The binder covers a largely hydrophobic surface on a type I site-specific deoxyribonuclease from Lactobacillales, where an exposed β-strand runs between helices and loops.

Target sequence: MLELSFEKEVVKTLTTGSNQWVERKDLYGATPNQLWANFRDKLNNNNYAKLQGHPLTDTEFNQVKRAIEVPTPYEAAKLLAAENGIGKVEGERDDAKLGTVTLKLFWKADVAGGKSSYEVVRQAVRPRLAGTQDVNPDRRFDVTLLINGLPLIQFD

Starting minibinder, 63 residues: RRMRFRGAEGLPPEEQLRRAKAFLRSQGLNPDAEDFPPTPLYAALKLILEFHDDEEEELRRAQ

Co-folded model of the target and the binder:
Amino acid sequence: MLELSFEKEVVKTLTTGSNQWVERKDLYGATPNQLWANFRDKLNNNNYAKLQGHPLTDTEFNQVKRAIEVPTPYEAAKLLAAENGIGKVEGERDDAKLGTVTLKLFWKADVAGGKSSYEVVRQAVRPRLAGTQDVNPDRRFDVTLLINGLPLIQFD
Amino acid sequence: RRMRFRGAEGLPPEEQLRRAKAFLRSQGLNPDAEDFPPTPLYAALKLILEFHDDEEEELRRAQ
Repeated sequence: MLELSFEKEVVKTLTTGSNQWVERKDLYGATPNQLWANFRDKLNNNNYAKLQGHPLTDTEFNQVKRAIEVPTPYEAAKLLAAENGIGKVEGERDDAKLGTVTLKLFWKADVAGGKSSYEVVRQAVRPRLAGTQDVNPDRRFDVTLLINGLPLIQFD
Repeated sequence: RRMRFRGAEGLPPEEQLRRAKAFLRSQGLNPDAEDFPPTPLYAALKLILEFHDDEEEELRRAQ
């Protein structure tokens, strides 16, 4: 009861007034695959001009995931946020007429007018990595904050 | 009970706070400002600070 009340208060605080977080009830309980799909949507939206209006294909998005070489969106968030605060990935387009593209994964000065998205999700699932040294079982996070579709902040 | 930046799990509270502030600086923000403008990242920092203070109170009461 008290834990649920705090969870709702965190979401209310972030999503009301001038704080500008967007509640994503459609992603409550999100699996890693659902978070990947949301991240892909953010990449398409945030890089619309560079993509020349053609969303990433499955092959192109798999290229992005391979370039960052991580198994889950949670590890992607850790890698990209920790390295430089601005992540970029270069890829080839399936349509050769579109050439290559450099995609921005994070934006440095996004506060006043950037294209970053700030989303709040409850009960997201973080699976334990198979074959890794991670001894913790699968976890559910009471509140997860997504920045540009990446789960950068967790409340548990 | 706690809000944390990804990668700070299991670290001392001071280090978790330092990493949160470092992240804000990497985004061009000043985490040491006296007043925070109404932005998403400053709102998140405020919550992290509040949970950090609550964690310290819990540790004091456990003594």

The binder's strand pairs with target L152, Q154 and D156 through backbone hydrogen bonds, and its two helices lie alongside. Nothing here is measured: structures and outcomes are both computed. Each trial modifies the best design so far, the incumbent.

## Trial 1: P12S/S26L/F51Y

Binder P12 has no steady target contact, S26 grazes target K108, and F51, in the second helix, rests on target F155. The prediction for P12S/S26L/F51Y is that binding stays about flat, so the incumbent stands. S12 remains free, L26 brushes target A82 and E83, and Y51 meets target F6 and F155. That aromatic patch apparently accepts another ring.

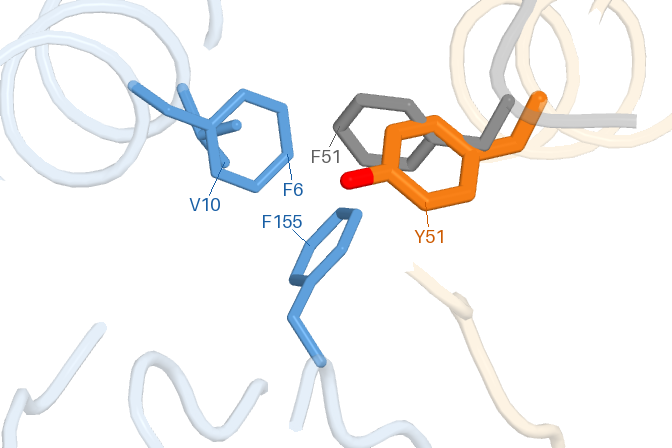
F51Y beside target F6, V10 and F155, with the old side chain gray, the new one orange and target residues blue. Only one of the repeated predictions is pictured each time, with dashes for its possible hydrogen bonds; the text counts only contacts that most of the models share.

## Trial 2: L24F/I48V

Neither binder L24, in the first helix, nor I48, in the second, touches the target consistently. Carrying L24F/I48V, the binder is greatly improved in predicted binding and becomes the incumbent. F24 lies against target I153, which V48 just reaches. The larger ring plausibly fills a gap over the strand, though the two contributions cannot be separated.

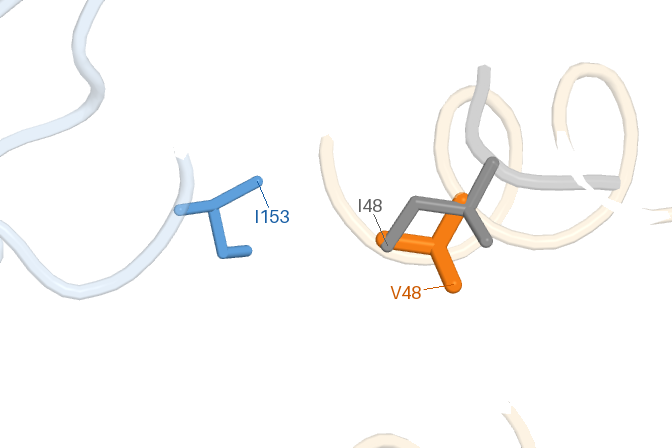
I48V beside target I153.

## Trial 3: R6K/L41F/A43N

Binder R6, just past the strand, contacts target Y74, A77, K78 and L152 and hydrogen-bonds to Q154. In the second helix, L41 touches target Y118 and A43 target N19. I expect R6K/L41F/A43N to weaken binding severely, and the incumbent stays. No reliable pose emerges. Losing arginine's guanidinium or crowding the helix face could each be responsible.

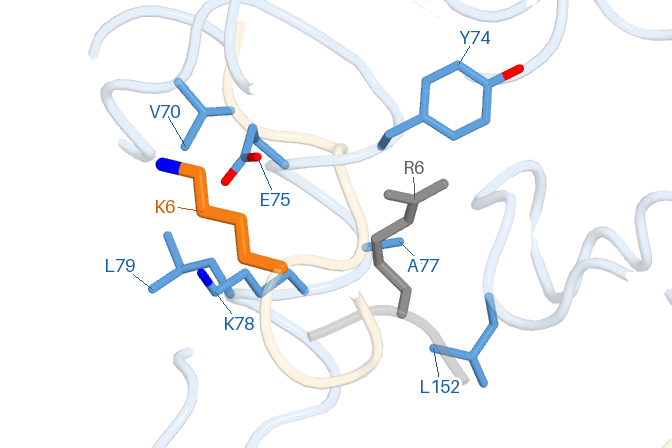
R6K overlaid on the earlier design's pose, near target Y74, A77, K78 and L152.

## Trial 4: R1P/R2K

At the binder's N-terminus, R1 leans on target F6 and R2 pairs with the backbone of target D156. The predicted affinity of R1P/R2K comes out about even with the incumbent, which is retained. Both contacts survive, presumably because neither requires arginine.

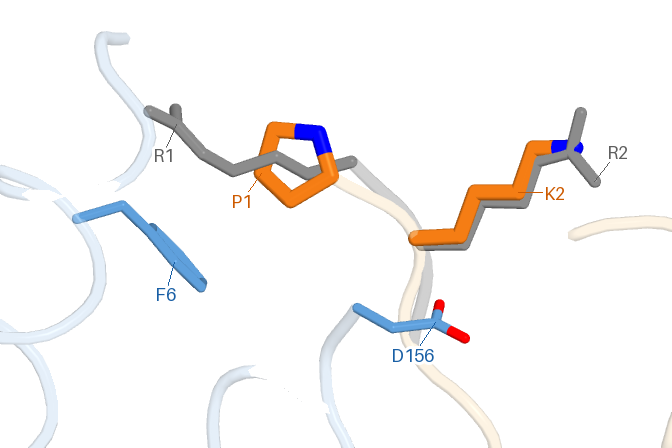
R1P/R2K with target F6 and D156.

## Trial 5: M3Q/A44V

Binder M3 extends from the strand onto target I153 and F155, while A44, in the second helix, meets target W21. With M3Q/A44V, computed affinity worsens sharply, and both are dropped. The binder cannot be placed with confidence. Glutamine may be too polar for this patch, or valine too bulky against the tryptophan.

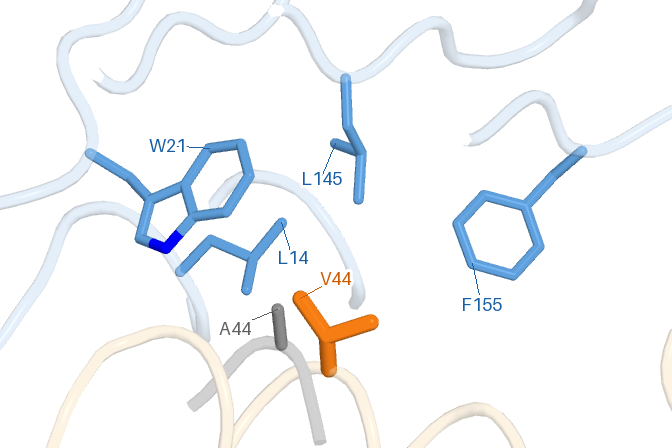
A44V among target L14, W21, L145 and F155.

## Trial 6: F23L/P38T

Binder F23, in the first helix, nestles among target F106, I147 and L152; loop residue P38 skims target S18. The call for F23L/P38T is that predicted binding is far down, leaving the incumbent in place. The pose is uncertain. Leucine might underfill the ring's space, and losing proline might loosen the loop.

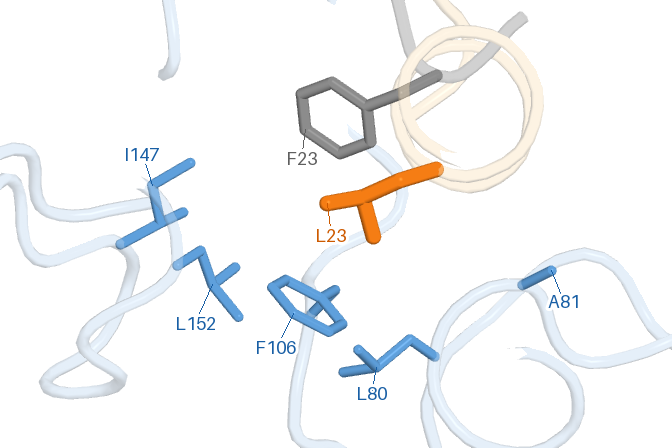
F23L among target L80, A81, F106, I147 and L152.

## Trial 7: R4W/R6I

Binder R4, on the strand, forms a salt bridge with target D156 but sits near the like-charged target R126. Binder R6 still contacts target Y74, A77, K78, L152 and Q154. Carrying R4W/R6I, the binder improves in modelled binding and becomes the incumbent.

W4 covers target F141 and Q154, while I6 keeps the arginine's packing but loses its hydrogen bond to Q154. Backbone pairing holds, and binder E9 now presses against target R126. Added nonpolar contact and reduced repulsion may outweigh the lost polar bonds.

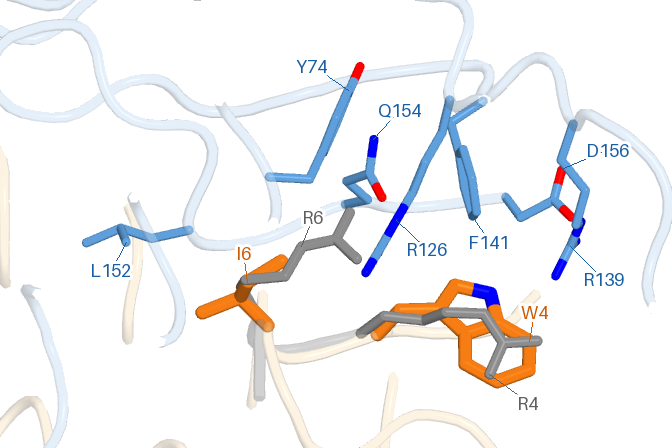
R4W/R6I with target Y74, R126, F141, L152, Q154 and D156.

## Trial 8: R1I/F23Y

Binder R1 touches target F6, and F23 sits among target F106, I147 and L152. My expectation is that R1I/F23Y weakens binding greatly, so it is set aside. I1 keeps its contact, but Y23 trades target F106 and I147 for A81, retaining L152. Binder Q27 also loses its hydrogen bond to the backbone of target K108. I suspect the hydroxyl suits the nonpolar pocket poorly, though it is not tested alone.

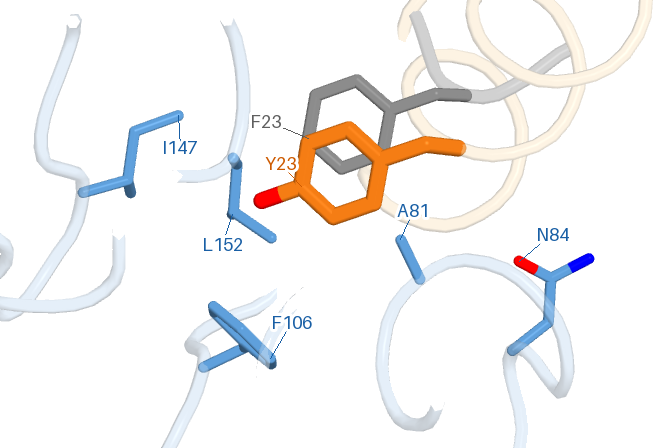
F23Y near target A81, F106, I147 and L152.

## Trial 9: F23K/F51L

Binder F23 occupies that same pocket, and F51 contacts target F6, V10 and F155. In predicted affinity, F23K/F51L comes out far behind the incumbent and is discarded. There is no dependable pose, but burying a lysine is probably costly, and leucine offers less surface than a ring.

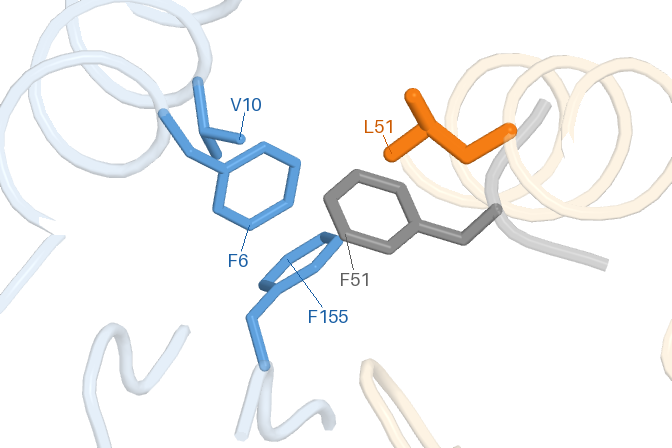
F51L beside target F6, V10 and F155.

## Trial 10: R1K/E9S

Binder R1 rests on target F6, while loop residue E9 forms a salt bridge with target R126. For R1K/E9S, computed affinity is much worse, and the incumbent holds. The binder's placement is unresolved. Since position 1 tolerates proline, the lost charge pair is the likelier cause, although lysine cannot be cleared.

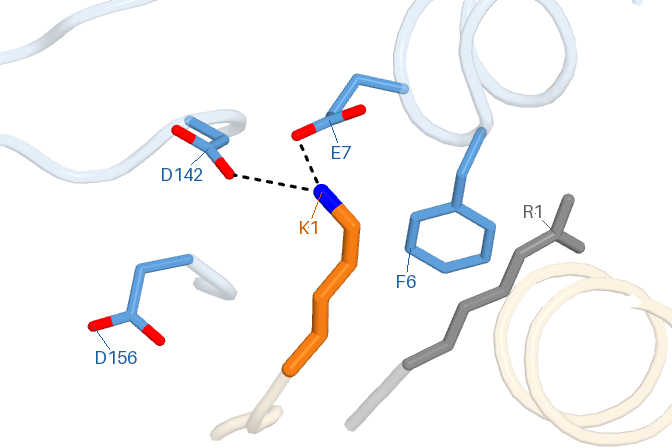
R1K near target F6, E7, D142 and D156.

## Trial 11: G28M/V48F

Binder G28, in a loop, grazes target V111, and V48 sits against target I153 and F155. The prediction for G28M/V48F puts binding far down, so neither is kept. Neither new residue makes steady target contact. Binder W4 gains packing with target D156, but binder F24 and E9 lose theirs with target I153 and R126, respectively. The extra bulk may shift the helices.

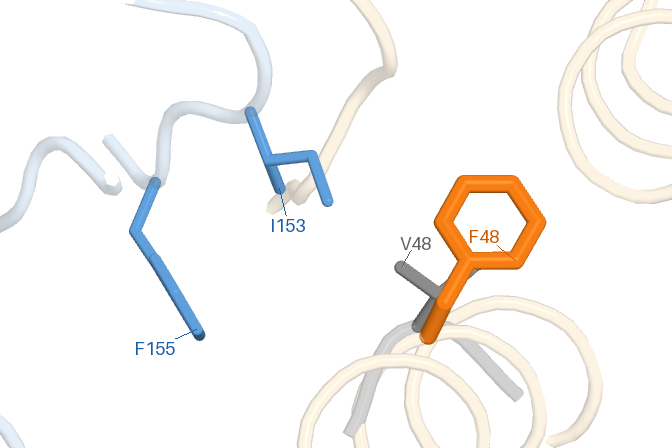
V48F beside target I153 and F155.

## Trial 12: M3F/W4R

On the binder's strand, M3 contacts target I153 and F155, and W4 covers target F141 and Q154. Carrying M3F/W4R, the binder is heavily impaired in predicted binding, and the incumbent remains. No trustworthy pose results. Arginine has been accommodated at position 4 before, so I suspect the rigid ring at position 3, perhaps compounded by losing tryptophan.

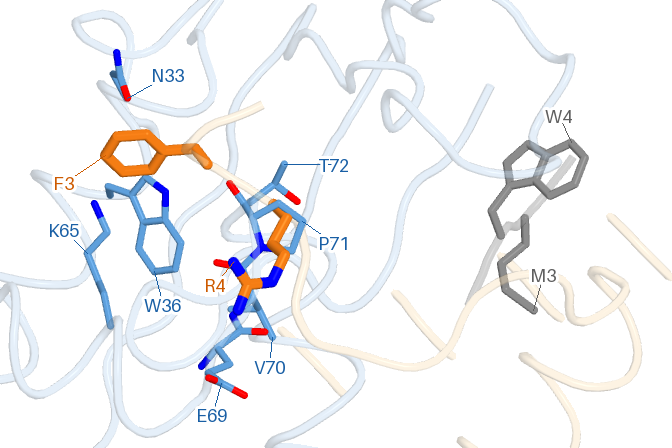
M3F/W4R overlaid on the earlier design's pose, with target N33, W36, K65 and E69 to T72.

## Trial 13: W4Y/L29I/F51W

Binder W4 lies on target F141 and Q154, loop residue L29 brushes target V111, and F51 meets target F6, V10 and F155. I expect W4Y/L29I/F51W to leave binding roughly unchanged, and it is not adopted. Y4 contacts target F141 and D156, and W51 keeps the same partners. I29 makes no steady contact, and binder V48 leaves target F155. Positions 4 and 51 both seem tolerant of aromatic exchanges.

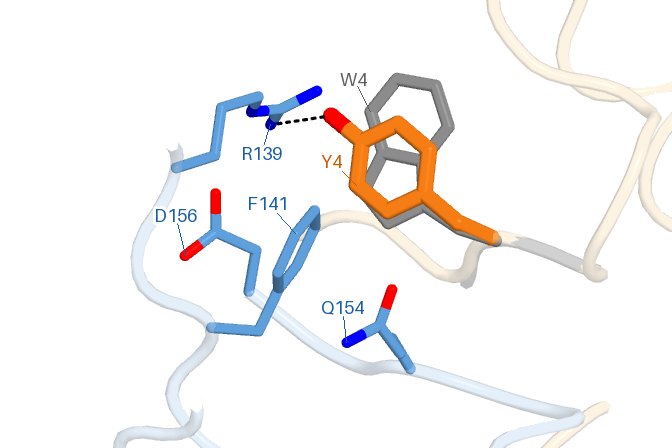
W4Y with target R139, F141, Q154 and D156.

## Trial 14: G28D/L41P

Binder G28 lightly touches target V111, and L41 rests on target Y118. The modelled affinity of G28D/L41P falls far behind that of the incumbent, which stays. No pose is convincing. Proline could disturb the start of the second helix and its packing, or the loop may need glycine's flexibility.

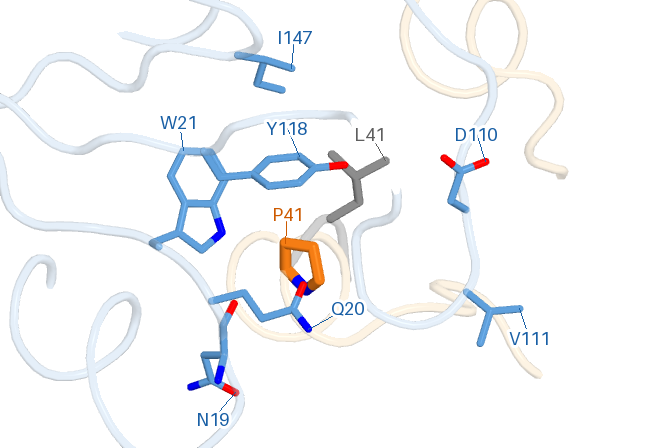
L41P near target N19, W21, V111 and Y118.

## Trial 15: R2V/M3D/L47I

Binder R2 pairs with target D156, near the like-charged R139. Binder M3 contacts target I153 and F155, and L47, in the second helix, meets target L14 and F155. With R2V/M3D/L47I, predicted affinity worsens greatly, and none is carried forward. The geometry is uncertain, but a carboxylate facing hydrophobic residues is the most plausible liability.

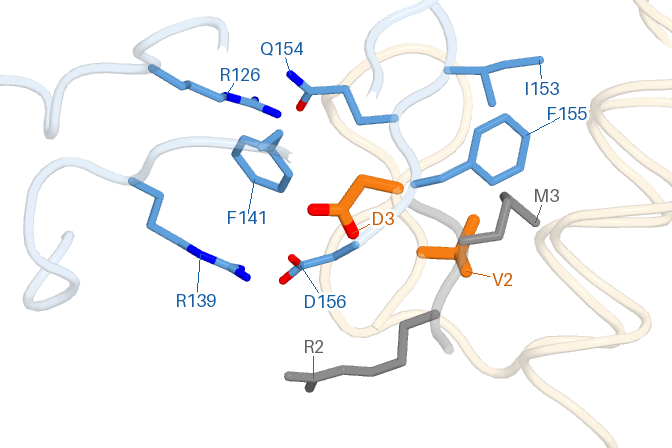
R2V/M3D overlaid on the earlier design's pose, near target R139, I153, F155 and D156.

## Trial 16: I6R/Q27M/E56M

Binder I6 contacts target Y74, A77, K78 and L152. Q27, in the first helix, touches target K108 and hydrogen-bonds to its backbone; E56, in the second, has no steady target partner. The call for I6R/Q27M/E56M is that predicted binding is up, making this the incumbent.

M27 lies on target F106 and W107, while M56 stays free. R6 adopts a new position against target L80, L150 and L152, hydrogen-bonding to the backbone of P151. Binder F5 gains target L80, and binder L11 and R19 reach target P73. Binder E9 loses its salt bridge, and V48 its contact with target F155. The gain may reflect this broad repacking and cannot be assigned to one substitution.

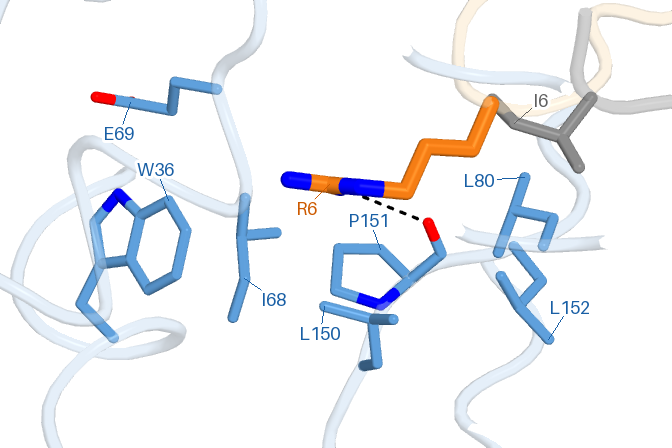
I6R near target L80, L150, P151 and L152.

## The best design

The design from trial 16 is the best overall, with predicted binding far better than the start. It carries R4W/L24F/Q27M/I48V/E56M, with position 6 back at arginine.

Final sequence: RRMWFRGAEGLPPEEQLRRAKAFFRSMGLNPDAEDFPPTPLYAALKLVLEFHDDEMEELRRAQ

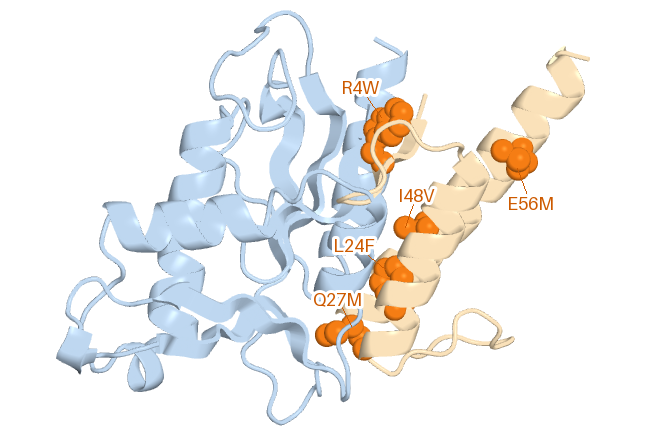
The final complex, with the target pale blue, the binder pale orange and side chains that differ from the start as orange spheres.

## What this target wants

The predictions favor a binder strand paired with target L152, Q154 and D156, flanked by closely fitted nonpolar side chains. Because substitutions come in groups, individual preferences are inferences. Along the strand, they point to flexible methionine at binder position 3 and an aromatic at 4 over target F141, followed by arginine or isoleucine at 6. In the helices, they favor phenylalanines at 23 and 24, methionine at 27, small residues at 43 and 44, leucines at 41 and 47, valine at 48 and an aromatic at 51.

They disfavor polarity or charge at binder positions 3 and 23, a ring at 3 or 48, and a smaller side chain at 23. Variants replacing binder G28, P38 or L41 also fare poorly, so those positions are best left alone.